# Nanobody variants against a Hymenobacter ParB N-terminal domain-containing protein

The target was a ParB N-terminal domain-containing protein from Hymenobacter, possibly a single domain of it. The site combined a loop near the start of the chain with two later stretches of helix and loop.

Target: MSDDYKIKWLKKPKKHDYKAATTYLSLLYKADLAKQMVKELEETSSSDFQAKDIFRASALPMLDTGNRYVEQEYNKITRGEKLAPLLLVRDSANTKVTIADGYHRLCAVYAVNEDAAIRCKIV

Starting nanobody: DVQLVESGGGVVQPGGSLRLSCVASGYTSSFNIMGWYRQAPGKEREKVAHINKKGFTFYADSAKGRFTISRDESKNTVYLQMNSLRPEDTAAYYCRAYDVTTQAAYWGQGTLVTVSS

Co-folded model of the target and the binder:
Amino acid sequence: MSDDYKIKWLKKPKKHDYKAATTYLSLLYKADLAKQMVKELEETSSSDFQAKDIFRASALPMLDTGNRYVEQEYNKITRGEKLAPLLLVRDSANTKVTIADGYHRLCAVYAVNEDAAIRCKIV
Amino acid sequence: DVQLVESGGGVVQPGGSLRLSCVASGYTSSFNIMGWYRQAPGKEREKVAHINKKGFTFYADSAKGRFTISRDESKNTVYLQMNSLRPEDTAAYYCRAYDVTTQAAYWGQGTLVTVSS
Repeated sequence: MSDDYKIKWLKKPKKHDYKAATTYLSLLYKADLAKQMVKELEETSSSDFQAKDIFRASALPMLDTGNRYVEQEYNKITRGEKLAPLLLVRDSANTKVTIADGYHRLCAVYAVNEDAAIRCKIV
Repeated sequence: DVQLVESGGGVVQPGGSLRLSCVASGYTSSFNIMGWYRQAPGKEREKVAHINKKGFTFYADSAKGRFTISRDESKNTVYLQMNSLRPEDTAAYYCRAYDVTTQAAYWGQGTLVTVSS
């Protein structure tokens, strides 16, 4: 009611989020390196970054609730459910960040508040 | 303080169109989110649409494809263009503005939309 758009975060990503990140990173990197990155993500502490800054660093397009996965994350926000932290990997060679998991969550949060703090793990 | 004033409601036949306007005053900057809610007799208030400062929109399933929300940030005004109106769209329509920093919400007094044959 009074906090309809308050963004709430789980302390840790879910087990399947790490599996999804491994699958995605394996398209970009050799499997051993992708697994090592995810192991580092599991072991690192959380950080916060603003939604708008993550978008700018990722160079990814913004999706609205016409995308069913963005709508699902948006509905979690409106129901006061906690979102899993994003999994990010620095790509310093290309001066950008890779979103290994959480792209649709980012879109949903951004549509509410572009300045919102996003709980992340980043390596 | 903050006041939201809706206008543009009225009586229309099925298939018709209406354009709602909501002007916010008494606030020194643009609200992060402005939107429209509606409440039919005997029902709970439901979200219809909202729009953020960057122009990104959300629509309830009942509004998709028929309603268009737009915003004039320089005037703190939000519009709802409602096309292909149906009797089930009959409701009091309320403007809502939300400041994500203060977590404060503001409501208008409502404007009545009646769709009847």

Both chains are numbered sequentially, without an antibody numbering scheme. The structures and binding effects described here, however plausible, were computed and not measured. Each step altered the working design, the best variant up to that point, and was compared with it. Changed residues always belong to the binder.

## Contacts with target Y5 and Y74

Step 1, F58->P + Y59->G + R96->G + Y98->R, gave a poorer predicted binder. Binder F58 had rested against target T65 and Y74, and binder Y98 against target Y5, while Y59 and R96 had been peripheral. The variant could not be placed reliably. Losing several aromatic rings at once may have cost both contact surface and loop structure.

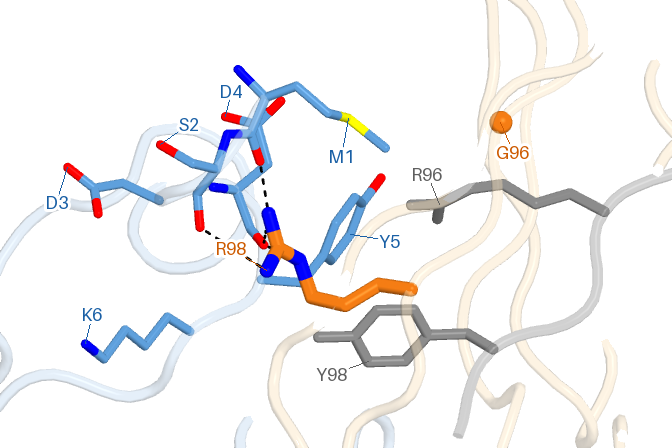
Y98->R and R96->G near target D3, D4 and Y5, with old side chains gray, new ones orange and target residues blue. Each close-up shows one of several predicted models, with close polar atoms joined by dashes; only those that persist from model to model count as bonds in the text.

In step 2, H50->R + T57->Q was predicted to be deleterious. Binder H50 had hydrogen-bonded to and lain against target Y5 and Y74, whereas T57 only grazed the target. No dependable complex emerged; a long, charged arginine may have fitted poorly beside the tyrosines.

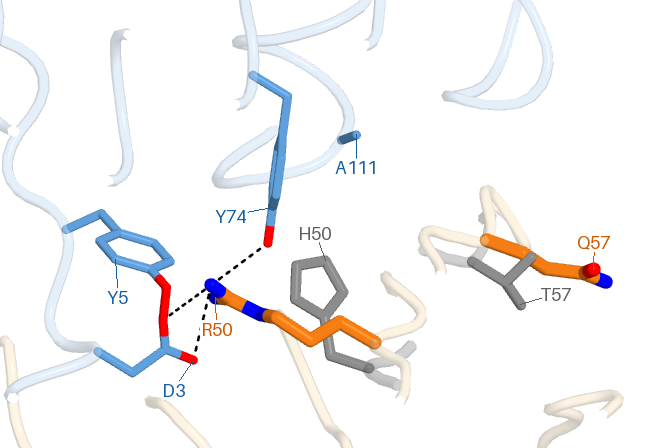
H50->R and T57->Q with target D3, Y5, Y74 and A111.

Step 3 introduced F58->Q + R96->L, and the variant was predicted to bind worse. Its placement was uncertain. Polar glutamine replaced the ring against target T65 and Y74, and leucine removed a positive charge near target D4; either could have mattered.

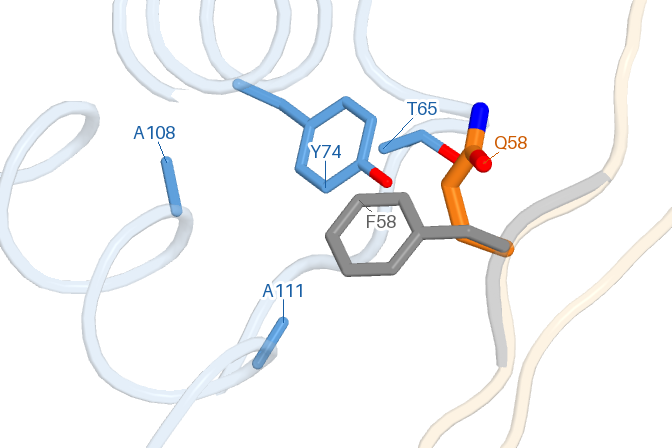
F58->Q, overlaid on the earlier complex, near target T65, Y74 and A111.

## CDR2 and the surface around target A111

In step 4, N52->T + T57->F was predicted to boost binding and was carried forward. Binder N52 had hydrogen-bonded to the backbone of target A111; T52 instead leaned on target Y74, which F57 also brushed. Binder H50 lost its close packing with Y74, while framework K47 gained a salt bridge to target D3. The gain may have reflected this resettling more than either side chain alone.

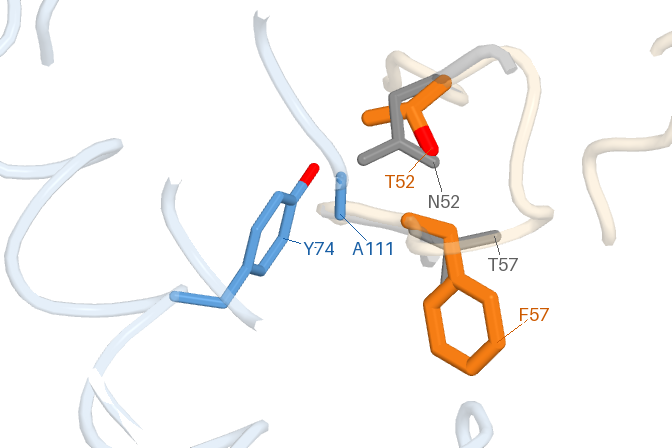
N52->T and T57->F beside target Y74 and A111, with the earlier binder overlaid on the new complex.

Step 5, I33->Y + F56->Y + Y98->F, produced a much poorer predicted binder with no reliable placement. Binder I33 and Y98 had both contacted target Y5, and F56 had nestled among target D64, T65, V70, Y74 and A111. Extra bulk at 33 or a hydroxyl in the snug site at 56 could have been responsible.

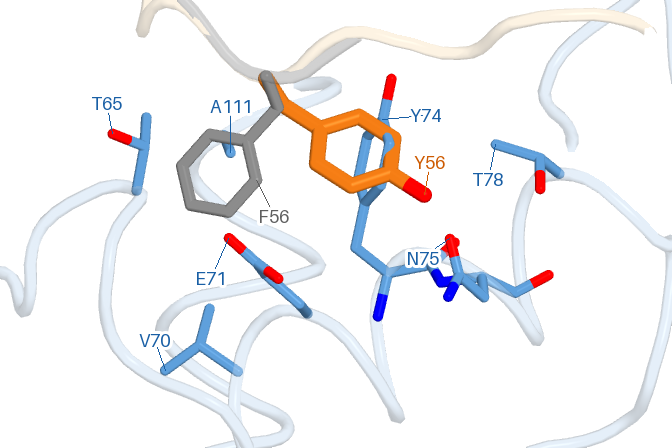
F56->Y, overlaid on the earlier complex, among target T65, V70, Y74 and A111.

For step 6, K54->I + Y98->F, the predicted effect was positive, and both changes were kept. Binder K54 had formed a salt bridge with target E114; I54 gave this up and lay against target M62 and A111, a nonpolar patch suited to isoleucine. F98 stayed against target D4 and Y5 but lost the tyrosine's hydrogen bond to the D4 backbone. Binder Q103 now bonded to that backbone, and T52 to that of A111. In hindsight, Y98->F was an unlikely sole cause of the step 5 result.

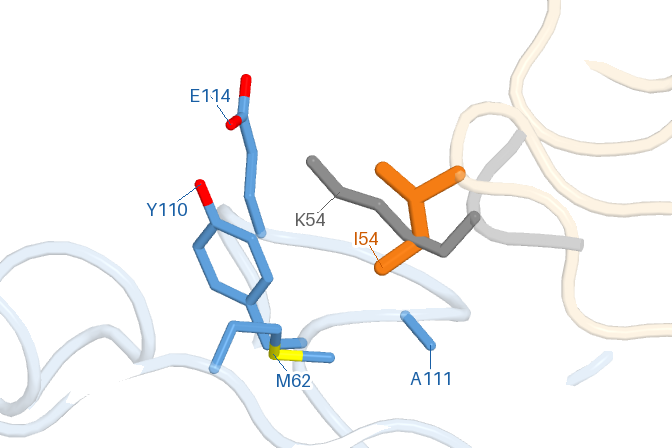
K54->I beside target M62, Y110, A111 and E114.

Step 7 combined I33->F + H50->M + I54->W + F56->V and was predicted to diminish binding sharply. No trustworthy complex was obtained. The changes enlarged the side chains facing target Y5 and M62, removed binder H50's hydrogen bonds and shrank the widely engaged F56, so no single cause stood out.

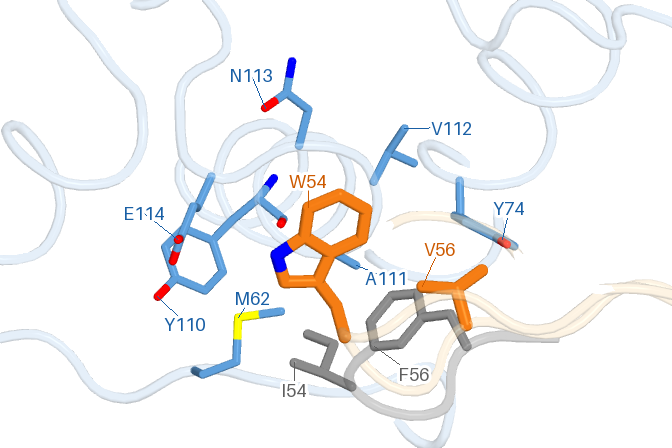
F56->V and I54->W, overlaid on the earlier complex, near target M62, Y74, Y110 and A111.

## The target's N-terminal loop and the binder's backbone contacts

In step 8, F57->L + F98->V was predicted to be strongly deleterious. Binder F57 had made only glancing contact with target Y74, whereas F98 lay against target D4 and Y5. The variant's position was unresolved, but the loss of the ring at 98 seemed the likelier cause.

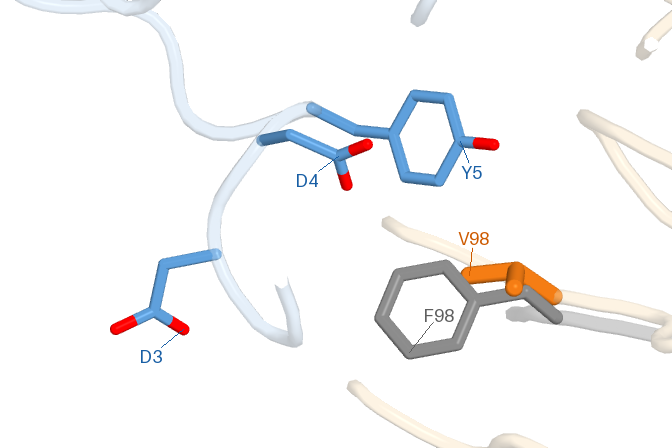
F98->V next to target D3, D4 and Y5.

The step 9 variant, I33->T + F98->L, was predicted to bind far worse. Both original side chains had flanked target Y5. A more polar threonine and a non-aromatic leucine plausibly gave that ring a poorer seat, though the complex was too uncertain to show it.

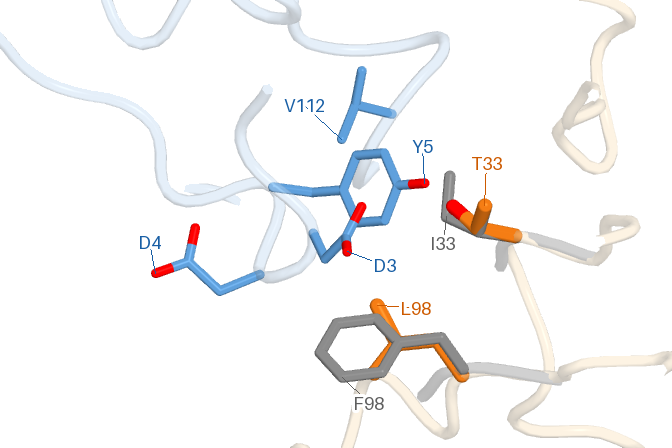
F98->L and I33->T, overlaid on the earlier complex, around target D4, Y5 and V112.

Step 10, T52->E + Q103->T, had a large negative predicted effect and left the binding mode undefined. Binder T52 had hydrogen-bonded to the backbone of target A111, and Q103 to that of target D4. Glutamate may have put charge into a tight space, and threonine may have been too short to reach D4.

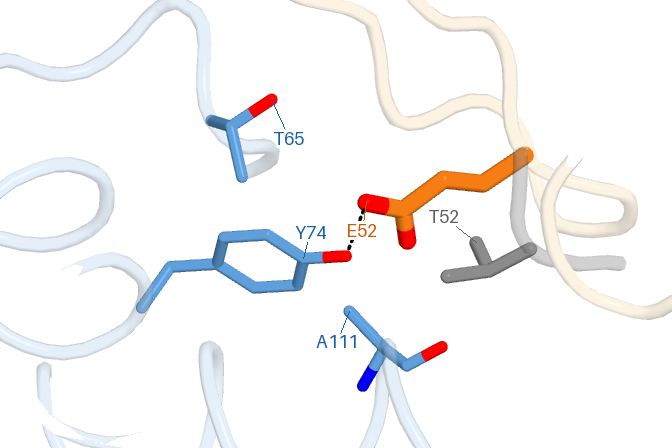
T52->E near target T65, Y74 and A111.

In step 11, I54->L + R96->K gave a poorer predicted binder. L54 kept contact with target M62 and A111 and added Y110, but binder T52 lost its hold on A111. R96 had hydrogen-bonded to the backbone of target D3, which K96 merely skimmed. Even these conservative changes thus appeared to cost backbone hydrogen bonds.

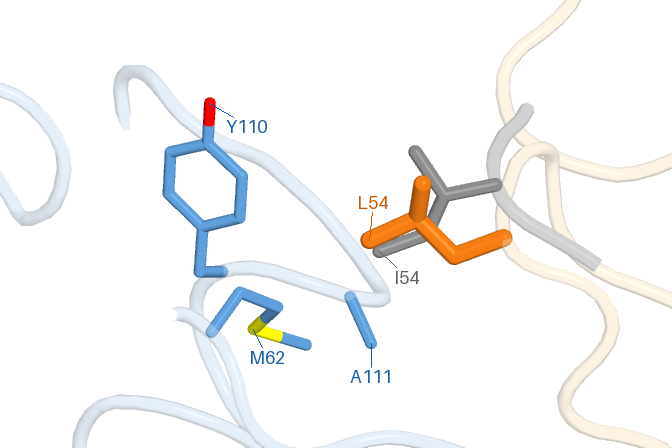
I54->L with target M62, Y110 and A111.

## The CDR2 strand and target T65

Step 12, S30->G + H50->V + F57->I + F58->I, was predicted to be beneficial and became the working design. Position 30 had no lasting contact before or after. V50 gave up the histidine's hydrogen bonds and only brushed target Y5 and Y74. However, I57 lay against target T65 and hydrogen-bonded to it through its backbone, as did the backbone of binder G55. I58 met target E71 and Y74, whereas F58 had by then lost steady contact. The beta-branched side chains, which favor extended strands, may together have seated CDR2 closer to T65.

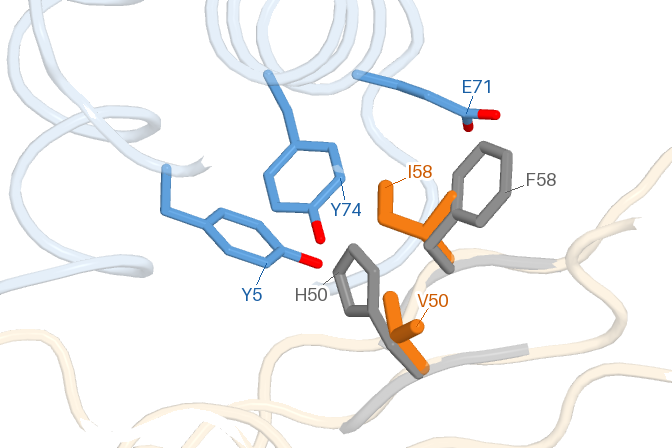
H50->V and F58->I near target Y5, E71 and Y74, with the earlier binder overlaid on the new complex.

In step 13, V50->L + I54->Y + F56->N was predicted to diminish binding greatly, and no credible placement was found. Binder F56 had contacted target M62, D64, T65, V70 and A111, a surface that small, polar asparagine would cover poorly. Larger side chains at 50, near target Y74, and 54, on M62, Y110 and A111, may have added crowding.

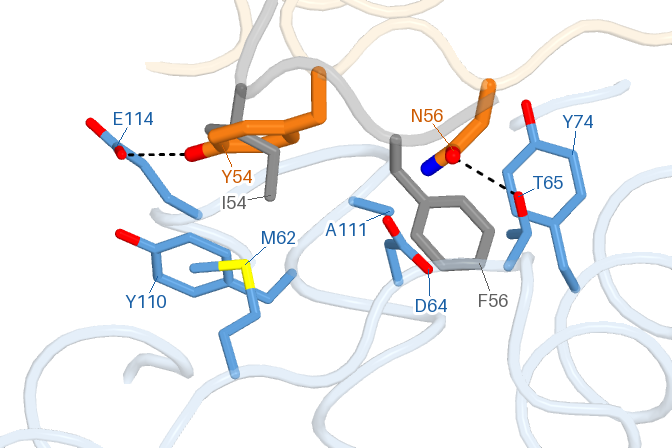
F56->N and I54->Y among target M62, T65, Y110 and A111.

Step 14, V50->I + T52->G + R96->L, yielded a far poorer predicted binder whose position was also uncertain. Position 50 grew only modestly, but the other changes removed the side chains of binder residues that had hydrogen-bonded to the backbones of target A111 and D3. Those losses offered a plausible explanation.

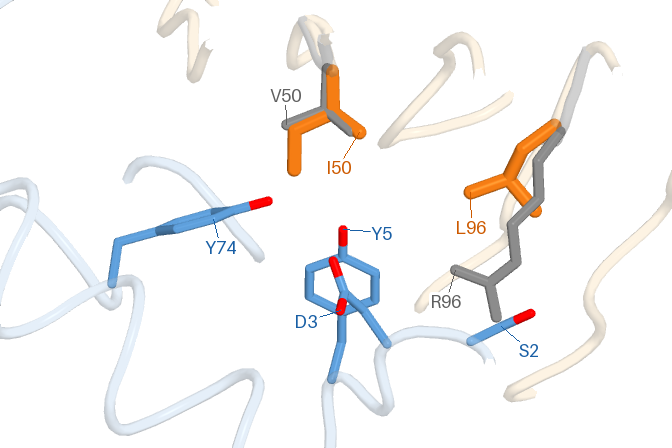
R96->L and V50->I, overlaid on the earlier complex, near target D3, Y5 and Y74.

For step 15, I33->V + V50->H + F98->Y, the predicted effect was neutral, and the working design stood. H50 regained hydrogen bonds to target Y5 and Y74, and Y98 to the D4 backbone. V33 kept contact with target Y5 but not V112, whose backbone now bonded to binder N32, while binder G55 lost its bond to T65. The added polar contacts brought no net predicted gain, perhaps because they also displaced water.

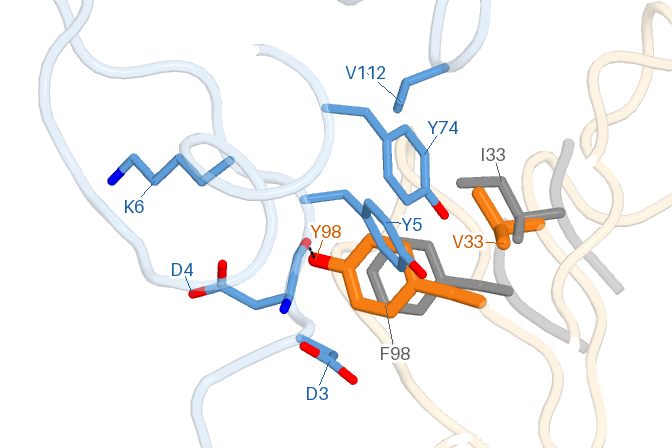
F98->Y and I33->V around target D4, Y5 and V112.

The step 16 variant, V50->N + I57->F + I58->G, was predicted to bind worse. N50 hydrogen-bonded to target Y74, but F57 lost the backbone bond to T65, and G58 lost E71 and scarcely reached Y74. Binder T52 and G55 also lost their hydrogen bonds, suggesting that CDR2 had loosened as a whole.

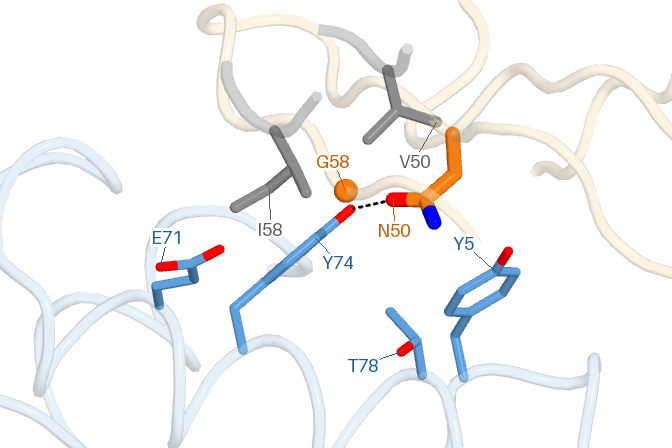
V50->N and I58->G near target Y5, E71 and Y74.

In step 17, I57->Y + F98->L was predicted to be highly deleterious. Y57 only grazed target T65 and Y74. Binder positions 55 and 57 both lost their backbone bonds to T65, I54 left target M62, and I58 left E71. L98 still contacted target D4 and Y5, so the visible damage lay mainly in CDR2, although a cost from losing the ring could not be excluded.

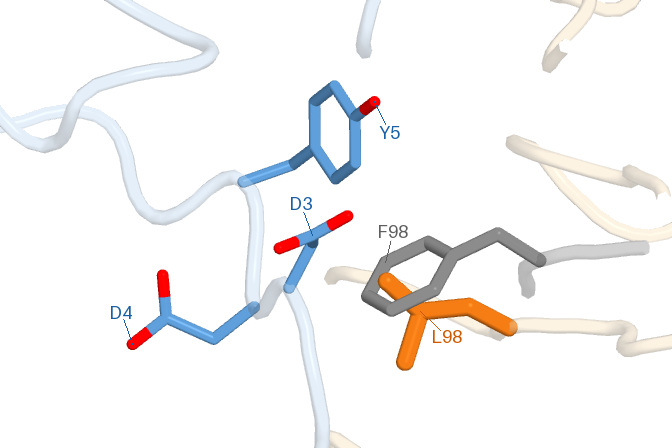
F98->L beside target D3, D4 and Y5.

## CDR1 and neighboring contacts

Step 18, M34->T + I54->L, had a negative predicted effect. Neither residue at 34 contacted the target steadily. L54 retained target Y110 but lost M62 and A111, and binder G55 lost its bond to T65. Together with step 11, this suggested that isoleucine's shape suited position 54 better, although leucine was never tested alone.

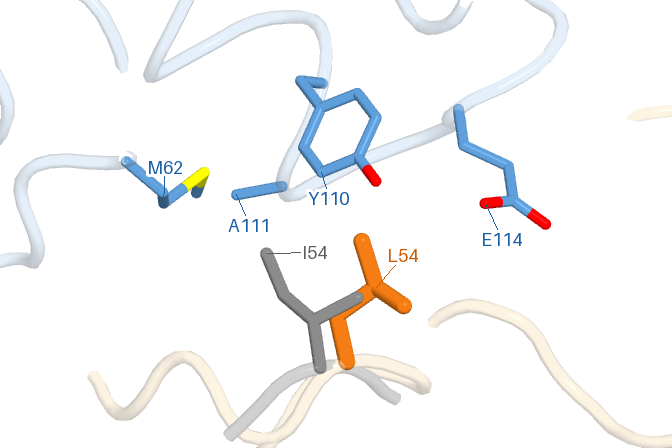
I54->L near target M62, Y110, A111 and E114.

Step 19, T28->V + I33->V + T102->I, gave a better predicted binder and was adopted. Positions 28 and 102 stayed clear of the target, and V33 contacted target Y5 and V112 as I33 had. Binder N32 gained a hydrogen bond to the V112 backbone, and Q103 one to the D4 backbone. The N32 bond had also accompanied V33 in step 15, so the smaller side chain may have let CDR1 approach more closely. The contacts revealed no role for the other two changes.

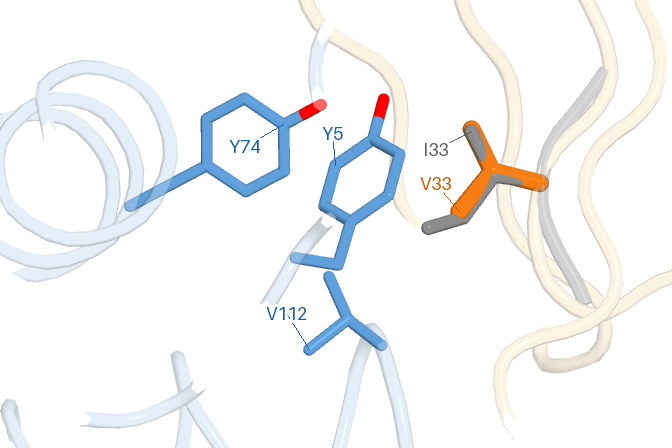
I33->V with target Y5, Y74 and V112.

## The resulting interface

The step 19 design was the best overall, with a confidently modelled interface and far better predicted binding than the start. It carried T28->V + S30->G + I33->V + H50->V + N52->T + K54->I + T57->I + F58->I + Y98->F + T102->I.

Final nanobody: DVQLVESGGGVVQPGGSLRLSCVASGYVSGFNVMGWYRQAPGKEREKVAVITKIGFIIYADSAKGRFTISRDESKNTVYLQMNSLRPEDTAAYYCRAFDVTIQAAYWGQGTLVTVSS

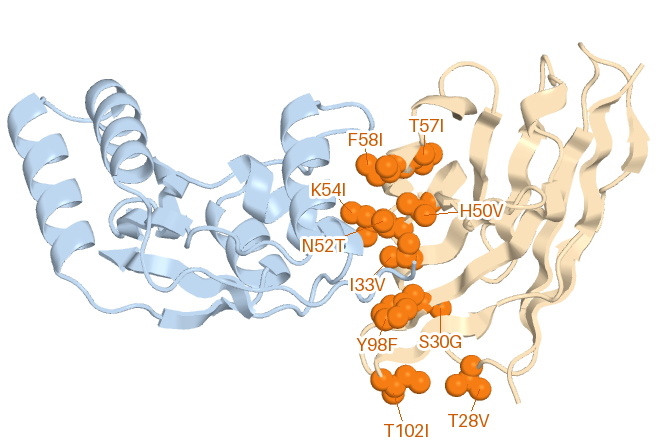
The whole final complex, with the target pale blue, the binder pale orange and side chains that differ from the start as orange spheres.

Because every step combined changes, preferences at single positions remained inferences. The predictions favored a largely nonpolar CDR2: phenylalanine at 56 among target M62, T65, V70 and A111, and isoleucines at 54 (on M62, Y110 and A111), 57 (along T65) and 58 (on E71 and Y74). Around target Y5, they favored a compact aliphatic residue at 33 and an aromatic ring at 98. Valine or histidine was accommodated at 50, beside target Y74.

The favored polar contacts largely involved the target's backbone: binder N32 to V112, T52 to A111, R96 to D3 and Q103 to D4. Framework Y37 and K47 also engaged target D3. The predictions argued against variants that replaced F56 or R96, put aromatic bulk at 33 or 54, introduced long or charged side chains at 50 or 52, lost the ring at 98, or pulled CDR2 away from target T65.